User: The target is a post-transcriptional regulator from Bacillales.

Target sequence: MEMHHWYAQVASLCESKAEEFGLLGYENVGPKDIWECVVSTYKQEPPLHQLVNDILSLKPNKYMNYLMVQMYKNS

Starting antibody Fv, numbered sequentially along each chain: VH: QVQLVQSGAEVKKPGSSVKVSCKASGGTADYSSVSWVRQAPGQGLEWMGGINLKKGTTNYAQKFQGRVTITADESTSTAYMELSSLRSEDTAVYYCARLDINILNGDILDVDITIIWGQGTTVTVSS VL: QSALTQPASVSASPGQSITISCTGTSSDVRKYKFLSWYQQHPGKAPKLLIFDISNLMSGVSHRFSGSKSGNTASLTISGLQAEDEADYYCSSLIPPDVYVFGTGTKVTVL

The predicted pose of the binder on its target:
């Protein structure tokens, strides 16, 4: 499932979330990292409002859970 | 909860090798790894290397590359660390530590991460 | 060869607060992931207190807290008690699969 066509519409939101994480001590998290984390949870394409809400509600601990799984898969 | 039980204390001569075992009681996880960490008397913790239990891939700290071998036997739920060419400065307590990752309800944002340590194995290297 | 530096010792009286720093020797703060804190009493295996900067493990006293800014993480123990006398280590994952421990800090309760 390809969702990259939505990224342009939410890129600034992903940027804001990444900056929020940086202020909380979670540095080296970019807007694409936020994007990939959120879209990894969908089995099928969500409506845009769900995508927006999921980006806004993403917390650092949830992102770090995702990151731990990804790093373990790739190691 | 998983428990890790390590093999008993060992006294070794310089130039020999030691193989320490770390047996897990119970539990599987979606992803698991085992690390080996040592602590010389009065010194800090030192990571030696680890193994990804699902993939079997290993990684070693540069200081120990070439002297340490980490393996696992899934049929016995046991990980092993073998350190060769022992020197007196290898005298330490050797710990295994296991990281388990369980994905809850198929949601990779909802995971349970646990880290469990073995009781430690004292290895003494003396002439 | 530790990539994480801590003060060798910190002491305070019961009821006071202490802060233990953990500073990466690499200026690239992006290298240090899952910065965590362990407590170790003499003769015991380390115990994980805080996972990933500030997440307190189940059963750990809320007198322990963690934070990080730039290249430096901090463990704070408020309301210091006798049982807090122990060695404390930070740890980090250096991606993809290398772990490092800090140099360790001995906490003394006066």
């Amino acid at each position: 499932m390809e969702m990259h066509h939505w990224y342009a519409q939410v890129a600034s939101l992903c940027e804001s979330k990444a900056e929020e994480f940086g202020l909380l001590g979670y540095e080296n998290v970019g807007p694409k990292d936020i994007w990939e984390c959120v879209v990894s949870t969908y089995k099928q394409e969500p409506p845009l409002h769900q995508l927006v809400n999921d980006i806004l509600s993403l917390k650092p601990n949830k992102y770090m859970n995702y990151l731990m799984v990804q790093m373990y898969k790739n190691s | 909860q998983v428990q890790l039980v390590q093999s008993g204390a060992e006294v070794k001569k310089p130039g020999s090798s030691v193989k320490v075992s770390c047996k897990a009681s119970g539990g599987t996880a979606d992803y698991s790894s085992v690390s080996w960490v040592r602590q010389a008397p009065g010194q800090g913790l030192e990571w030696m290397g680890g193994i990804n239990l699902k993939k079997g891939t290993t990684n070693y700290a540069q200081k120990f590359q070439g002297r340490v071998t980490i393996t696992a036997d899934e049929s016995t739920s046991t990980a092993y660390m073998e350190l060769s060419s022992l020197r007196s400065e290898d005298t330490a307590v050797y710990y295994c530590a296991r990281l388990d990752i369980n994905i809850l309800n198929g949601d990779i944002l909802d995971v349970d991460i646990t880290i469990i340590w073995g009781q430690g194995t004292t290895v003494t290297v003396s002439s | 060869q530790s990539a994480l530096t801590q003060p060798a010792s910190v002491s305070a009286s019961p009821g006071q607060s202490i802060t233990i720093s953990c500073t990466g020797t690499s200026s690239d703060v992006r290298k240090y992931k899952f910065l965590s804190w362990y407590q170790q009493h003499p003769g015991k295996a380390p115990k994980l207190l805080i996972f990933d900067i500030s997440n307190l493990m189940s059963g750990v006293s809320h007198r322990f807290s963690g934070s990080k800014s730039g290249n430096t993480a901090s463990l704070t123990i408020s309301g210091l008690q006798a049982e807090d006398e122990a060695d404390y280590y930070c740890s980090s994952l250096i991606p993809p699969d290398v772990y490092v421990f800090g140099t360790g800090t001995k906490v003394t309760v006066l």

Reply: All structures and outcomes here are computed predictions for the binding interface, not measurements.

User: The first design is VL P95G, at a CDR-L3 proline resting against target M71. What happens?

Reply: It is predicted to strengthen binding and becomes the incumbent, the design to beat. Glycine only grazes M71, but VL D97 gains a hydrogen bond to target Y72, and VL K33 reaches target L67. Removing the rigid proline may let nearby residues settle better.

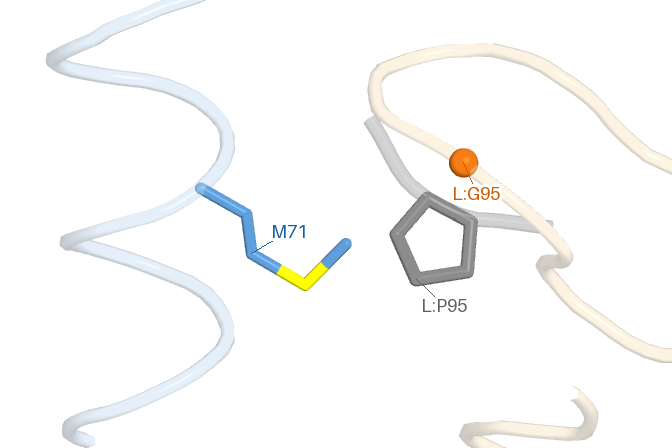
VL P95G beside target M71, with the old side chain gray, the new one orange and target residues blue. In every panel, a dashed line is a polar contact in that particular model; the description keeps to bonds found in a majority of the models.

User: Next is VH L99D with VL I53L/S54F. VH L99 contacts target Y72, VL I53 lies against target G25 and Y26, and VL S54 skims Y26.

Reply: Predicted binding weakens, so the incumbent stays. The aspartate hydrogen-bonds to Y72 and both new VL residues touch Y26, but VL D52 loses its backbone hydrogen bond to Y26. That loss, or a charge in greasy surroundings, could be responsible.

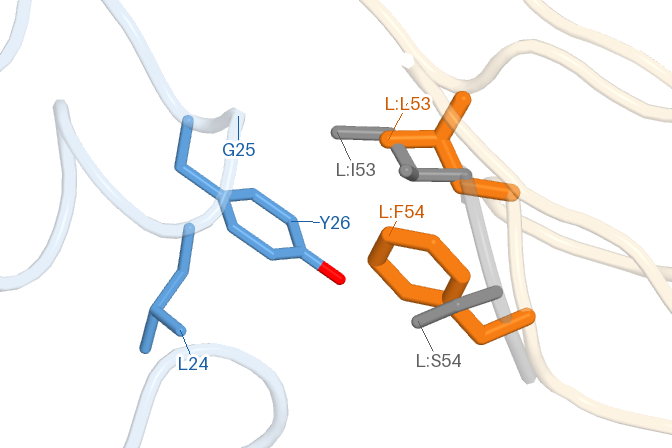
VL I53L/S54F with target L24, G25 and Y26.

User: What about VH Y31L/L109V? The tyrosine meets target V69, Y72 and K73; the leucine meets target T41 and K62, its backbone bonding to N65.

Reply: This pair is predicted to weaken binding. The pose shifts, VH L31 keeps only Y72, and VH V109 just brushes N65. The smaller side chains probably fill their sites less well, though their effects cannot be separated.

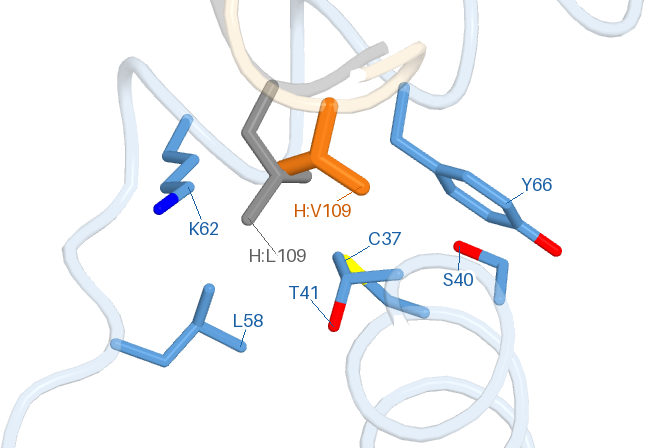
VH L109V among target C37, S40, T41, L58, K62 and Y66.

User: And VH Y31F alone, removing the hydroxyl from that ring beside target V69, Y72 and K73?

Reply: Binding is expected to weaken. Phenylalanine finds no lasting contact, and VH N52 and K55 lose hydrogen bonds to the target's C-terminal end. The hydroxyl may help position this region, although it has no evident bonding partner on the target.

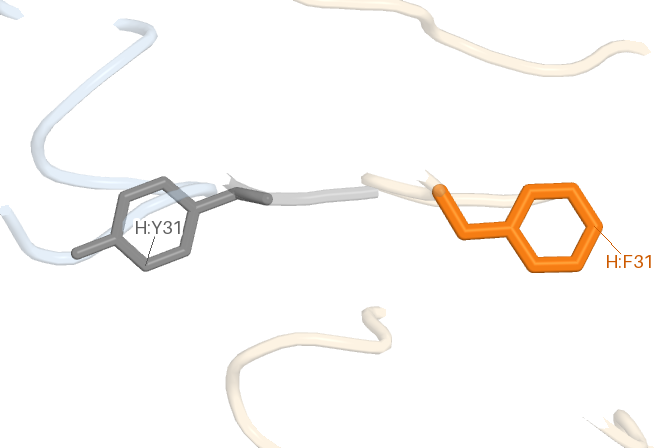
VH Y31F, with the old binder laid onto the new pose and no target residue near enough to draw.

User: VH S33N/I113N replaces a serine against target Y72 and an isoleucine against target M68. How does it fare?

Reply: It is predicted to weaken binding greatly. No reliable pose emerges, so contacts cannot explain the result. Asparagine might crowd Y72 or be too polar for M68.

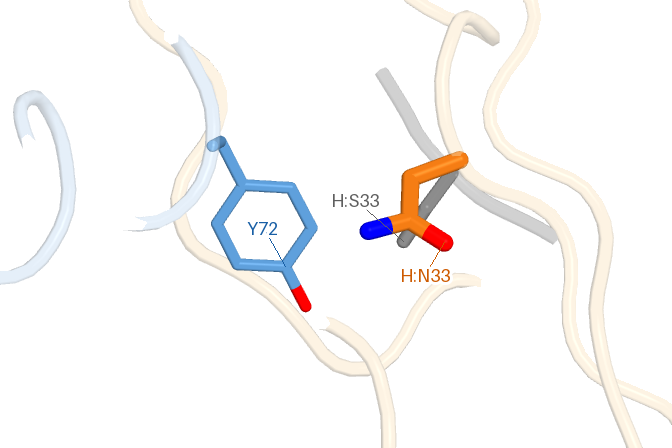
VH S33N near target Y72, with the variant laid onto the earlier design's pose.

User: Consider VH N52V with VL M57Q. The asparagine hydrogen-bonds to target S75 and the Y72 backbone; the methionine has no consistent target contact.

Reply: The prediction is stronger binding, and both mutations join the incumbent. Valine nestles against Y72 and S75, while VH K55 gains hydrogen bonds to their backbones. VL Q57 stays off the target, making valine the likelier contributor, though it is not tested alone.

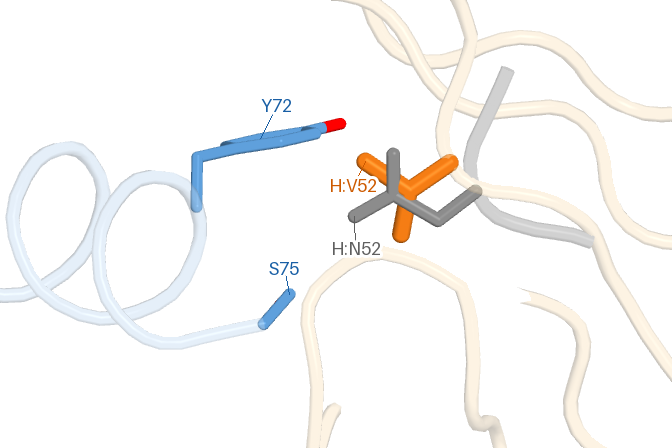
VH N52V with target Y72 and S75.

User: What does VL L93M do, where the leucine only grazes target M68 and M71?

Reply: Predicted binding is essentially unchanged, so it is not kept. Methionine settles against M68 and VL P96 reaches target S75, apparently without enough benefit to matter.

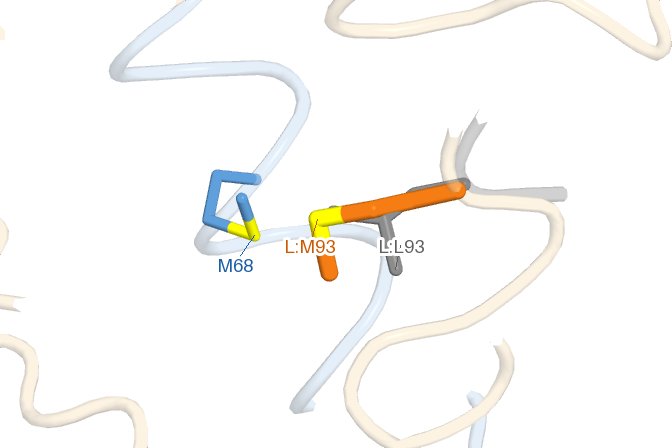
VL L93M next to target M68.

User: Now VH V52N/I101L. The valine touches target Y72 and S75, and the isoleucine spans target M68 and Y72.

Reply: Together they are predicted to weaken binding. Asparagine bonds to S75, but VH K55 loses its bonds to the Y72 and S75 backbones. Leucine keeps M68 and trades Y72 for target V69. A looser hold on Y72 is a plausible cause.

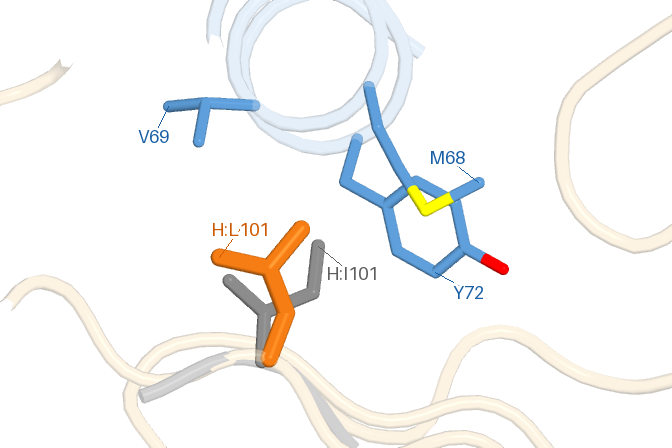
VH I101L with target M68, V69 and Y72.

User: Suppose VH V52N, again beside target Y72 and S75, comes instead with VL K31R, at a lysine with no stable target contact?

Reply: Modelled binding stays level, and the incumbent remains. Asparagine skims Y72 and arginine finds no partner. VH K55 loses hydrogen bonds, but VH I103, I108 and L109 gain contacts that may compensate. Valine therefore does not look essential.

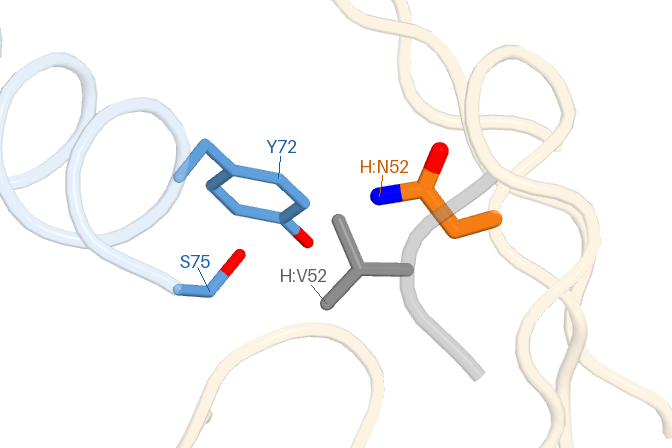
VH V52N beside target Y72 and S75.

User: How about VH Y31W with VL F34W? The tyrosine now contacts target V69 and Y72; the phenylalanine covers target M64, L67, M68 and M71.

Reply: There is no real change in predicted binding, and neither is kept. VH W31 meets target Y72 and K73, while VL W34 covers the same hydrophobic patch, which phenylalanine seems to fill adequately already.

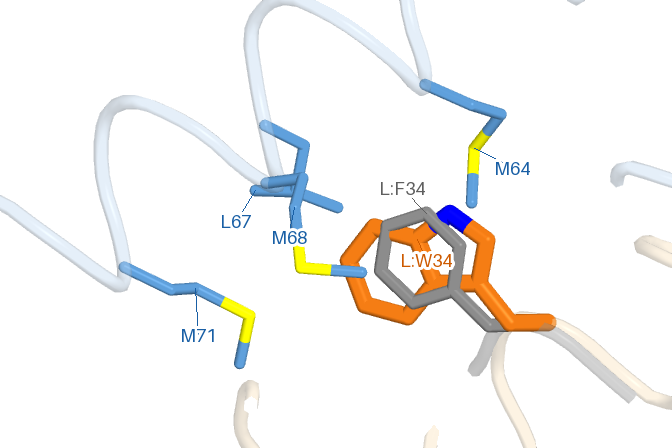
VL F34W against target M64, L67, M68 and M71.

User: Take VL L93M/P96A/D97P. The leucine grazes target M68 and M71, the proline leans on M71 and Y72, and the aspartate now lacks a regular target partner.

Reply: This combination is predicted to strengthen binding and becomes the incumbent. VL M93 engages target M68, M71 and Y72, alanine preserves the old proline's contacts, and VL P97 brushes Y72. Since L93M alone makes little difference, moving the proline may reshape the loop so that methionine fits.

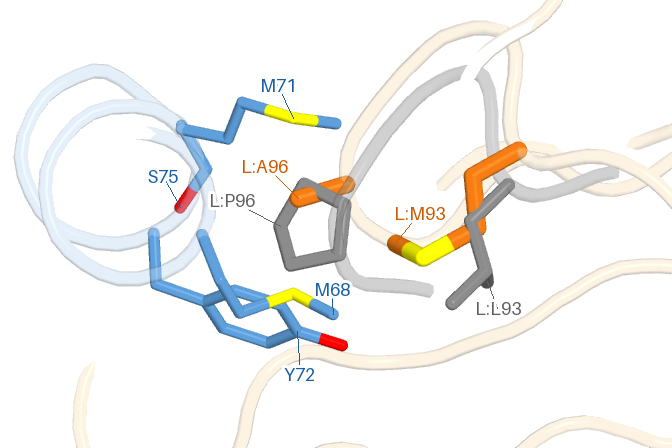
VL L93M/P96A with target M68, M71, Y72 and S75.

User: What follows from VL G95K/A96P? The glycine lightly touches target M71, and the alanine sits against M71 and Y72.

Reply: Computed binding holds steady, so the incumbent stands. Both positions keep their contacts, though some elsewhere lapse, including VL F34 with M71. This suggests that neither glycine nor alanine is strictly required here.

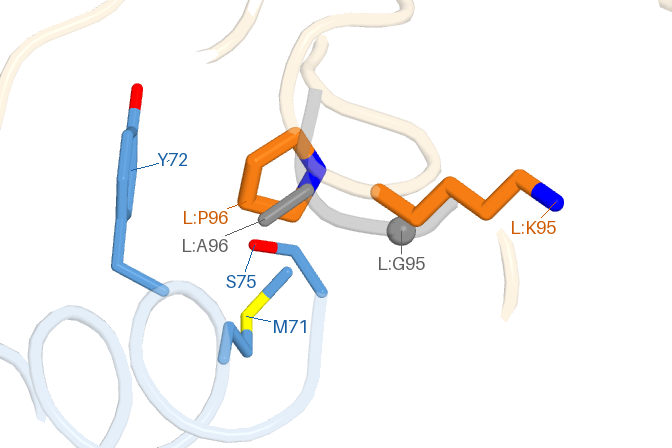
VL G95K/A96P near target M71, Y72 and S75.

User: And VH Y31E with VL N55D? The tyrosine currently rests on target Y72 and K73; the asparagine skims target Y26.

Reply: The pair leaves predicted binding about the same and is not adopted. Glutamate retains Y72, while aspartate makes no persistent contact. Tyrosine, tryptophan and glutamate all have a polar group that phenylalanine and leucine lack, which might matter at VH 31, but the contacts do not settle it.

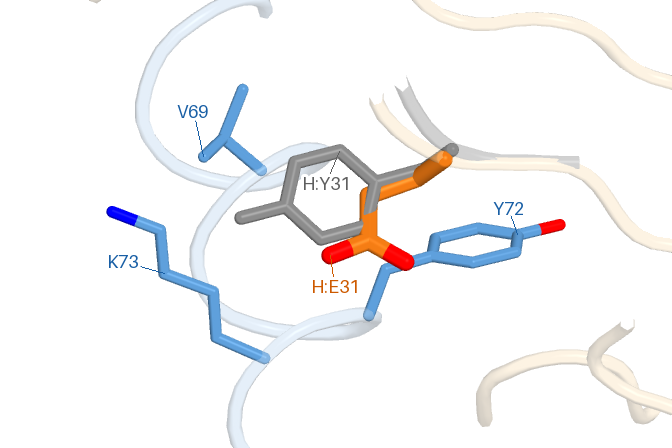
VH Y31E with target V69, Y72 and K73.

User: VH S33I changes a serine that now both touches and hydrogen-bonds to target Y72. What is the effect?

Reply: It is predicted to weaken binding. Isoleucine still touches Y72 but cannot make that bond, and VH L99 loses Y72 too, despite new contacts from CDR-H2. The site probably prefers a small hydroxyl-bearing residue.

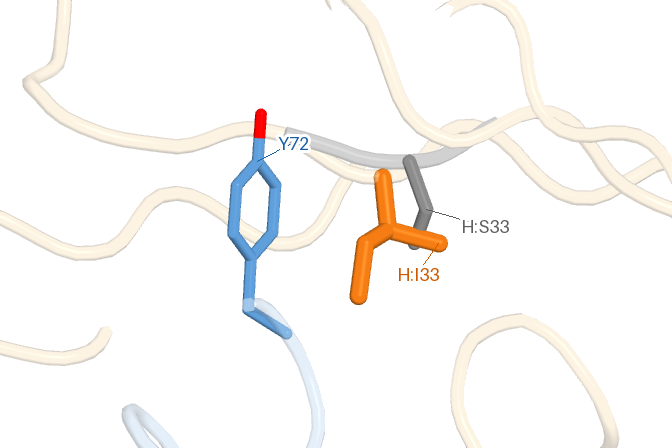
VH S33I beside target Y72.

User: What of VL A96E, at the alanine against target M71 and Y72?

Reply: Weaker binding is predicted. Glutamate keeps only M71, and although VL Y99 gains a hydrogen bond to Y72, VH K55 and L99 lose interactions with it. A longer, charged side chain likely suits this snug, nonpolar spot poorly.

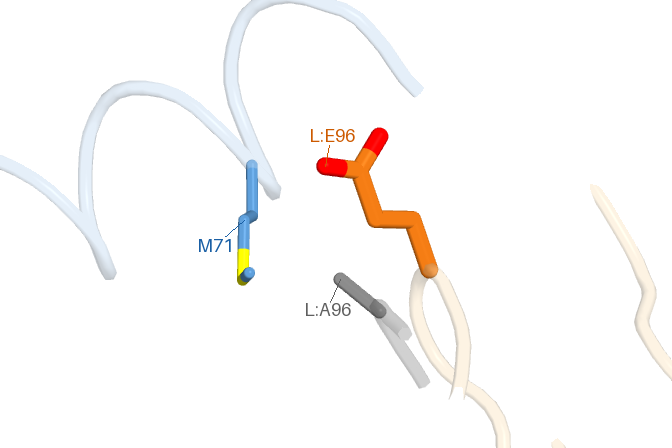
VL A96E near target M71, with the old binder laid onto the new pose.

User: Then VH S32I/D110G, where the serine grazes target Y72 and the aspartate grazes target K62?

Reply: These are expected to weaken binding. Isoleucine has no settled contact, and glycine stays marginally near K62. Farther off, VL F34 and M93 lose target M71, so altered loop shape may be felt across the interface.

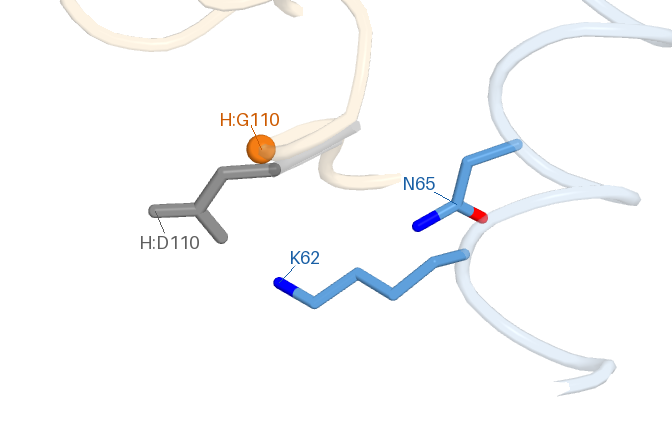
VH D110G with target K62 and N65.

User: How does VH S33G/L109I with VL M93F do? The serine bonds to target Y72. The leucine contacts target T41 and K62, with backbone bonds to K62 and N65. The methionine touches target M68, M71 and Y72.

Reply: Binding weakens in the prediction. Glycine loses the Y72 hydrogen bond, and phenylalanine keeps only M68 and M71. Isoleucine adds target Y66 but drops the backbone bond to K62, which gains a salt bridge with VH D110. Reduced contact with Y72 may outweigh the gains.

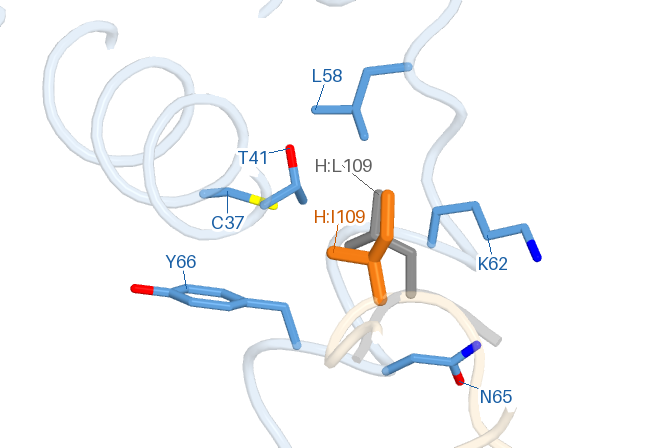
VH L109I among target C37, T41, L58, K62, N65 and Y66.

User: And VL A96W, at that same alanine by target M71 and Y72?

Reply: It is predicted to weaken binding. Tryptophan contacts target M68, M71 and Y72 and hydrogen-bonds to the M68 backbone, yet VH S33 loses its hold on Y72. The bulky ring seems to gain contacts at a neighbor's expense.

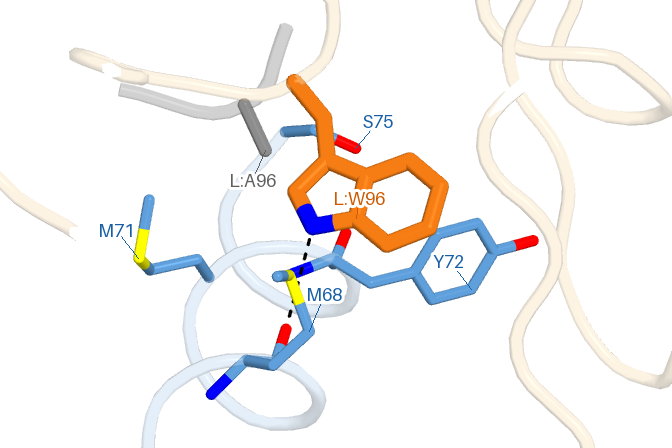
VL A96W with target M68, M71, Y72 and S75.

User: Which design is best overall?

Reply: The one carrying VH N52V and VL M57Q/L93M/P95G/P96A/D97P, which is predicted to bind far more strongly than the start, with a confidently modelled interface.

Final sequence: VH: QVQLVQSGAEVKKPGSSVKVSCKASGGTADYSSVSWVRQAPGQGLEWMGGIVLKKGTTNYAQKFQGRVTITADESTSTAYMELSSLRSEDTAVYYCARLDINILNGDILDVDITIIWGQGTTVTVSS VL: QSALTQPASVSASPGQSITISCTGTSSDVRKYKFLSWYQQHPGKAPKLLIFDISNLQSGVSHRFSGSKSGNTASLTISGLQAEDEADYYCSSMIGAPVYVFGTGTKVTVL

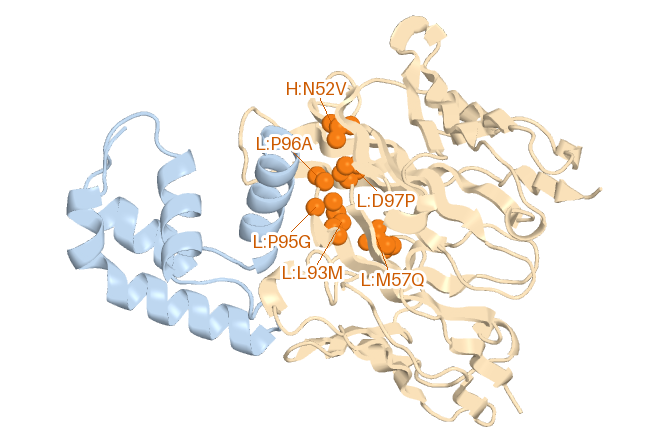
The whole final complex, target pale blue and binder pale orange, with side chains that differ from the start as orange spheres.

User: What does this target want from a binder?

Reply: The predictions favor hydrophobic cover for the target's C-terminal helix, especially M68, M71 and Y72. That comes from an aromatic ring at VL 34, flexible methionine at VL 93 in the altered CDR-L3, and aliphatic residues at VH 52, 99, 101 and 113. Hydrogen bonds complete the site, from VH S33 to target Y72 and from VH K55 to the nearby target backbone. On the flanks, VH L109 holds target T41, K62 and N65, while VL D52 and I53 hold target Y26.

They also favor removing proline at VL 95 and keeping VL 96 compact, as alanine or proline. Single mutations argue against glutamate or tryptophan at VL 96, isoleucine at VH 33 and phenylalanine at VH 31. Polar replacements at VH 99 or 113 and beta-branched ones at VH 109 look unfavorable too, though that evidence comes only from combined mutations.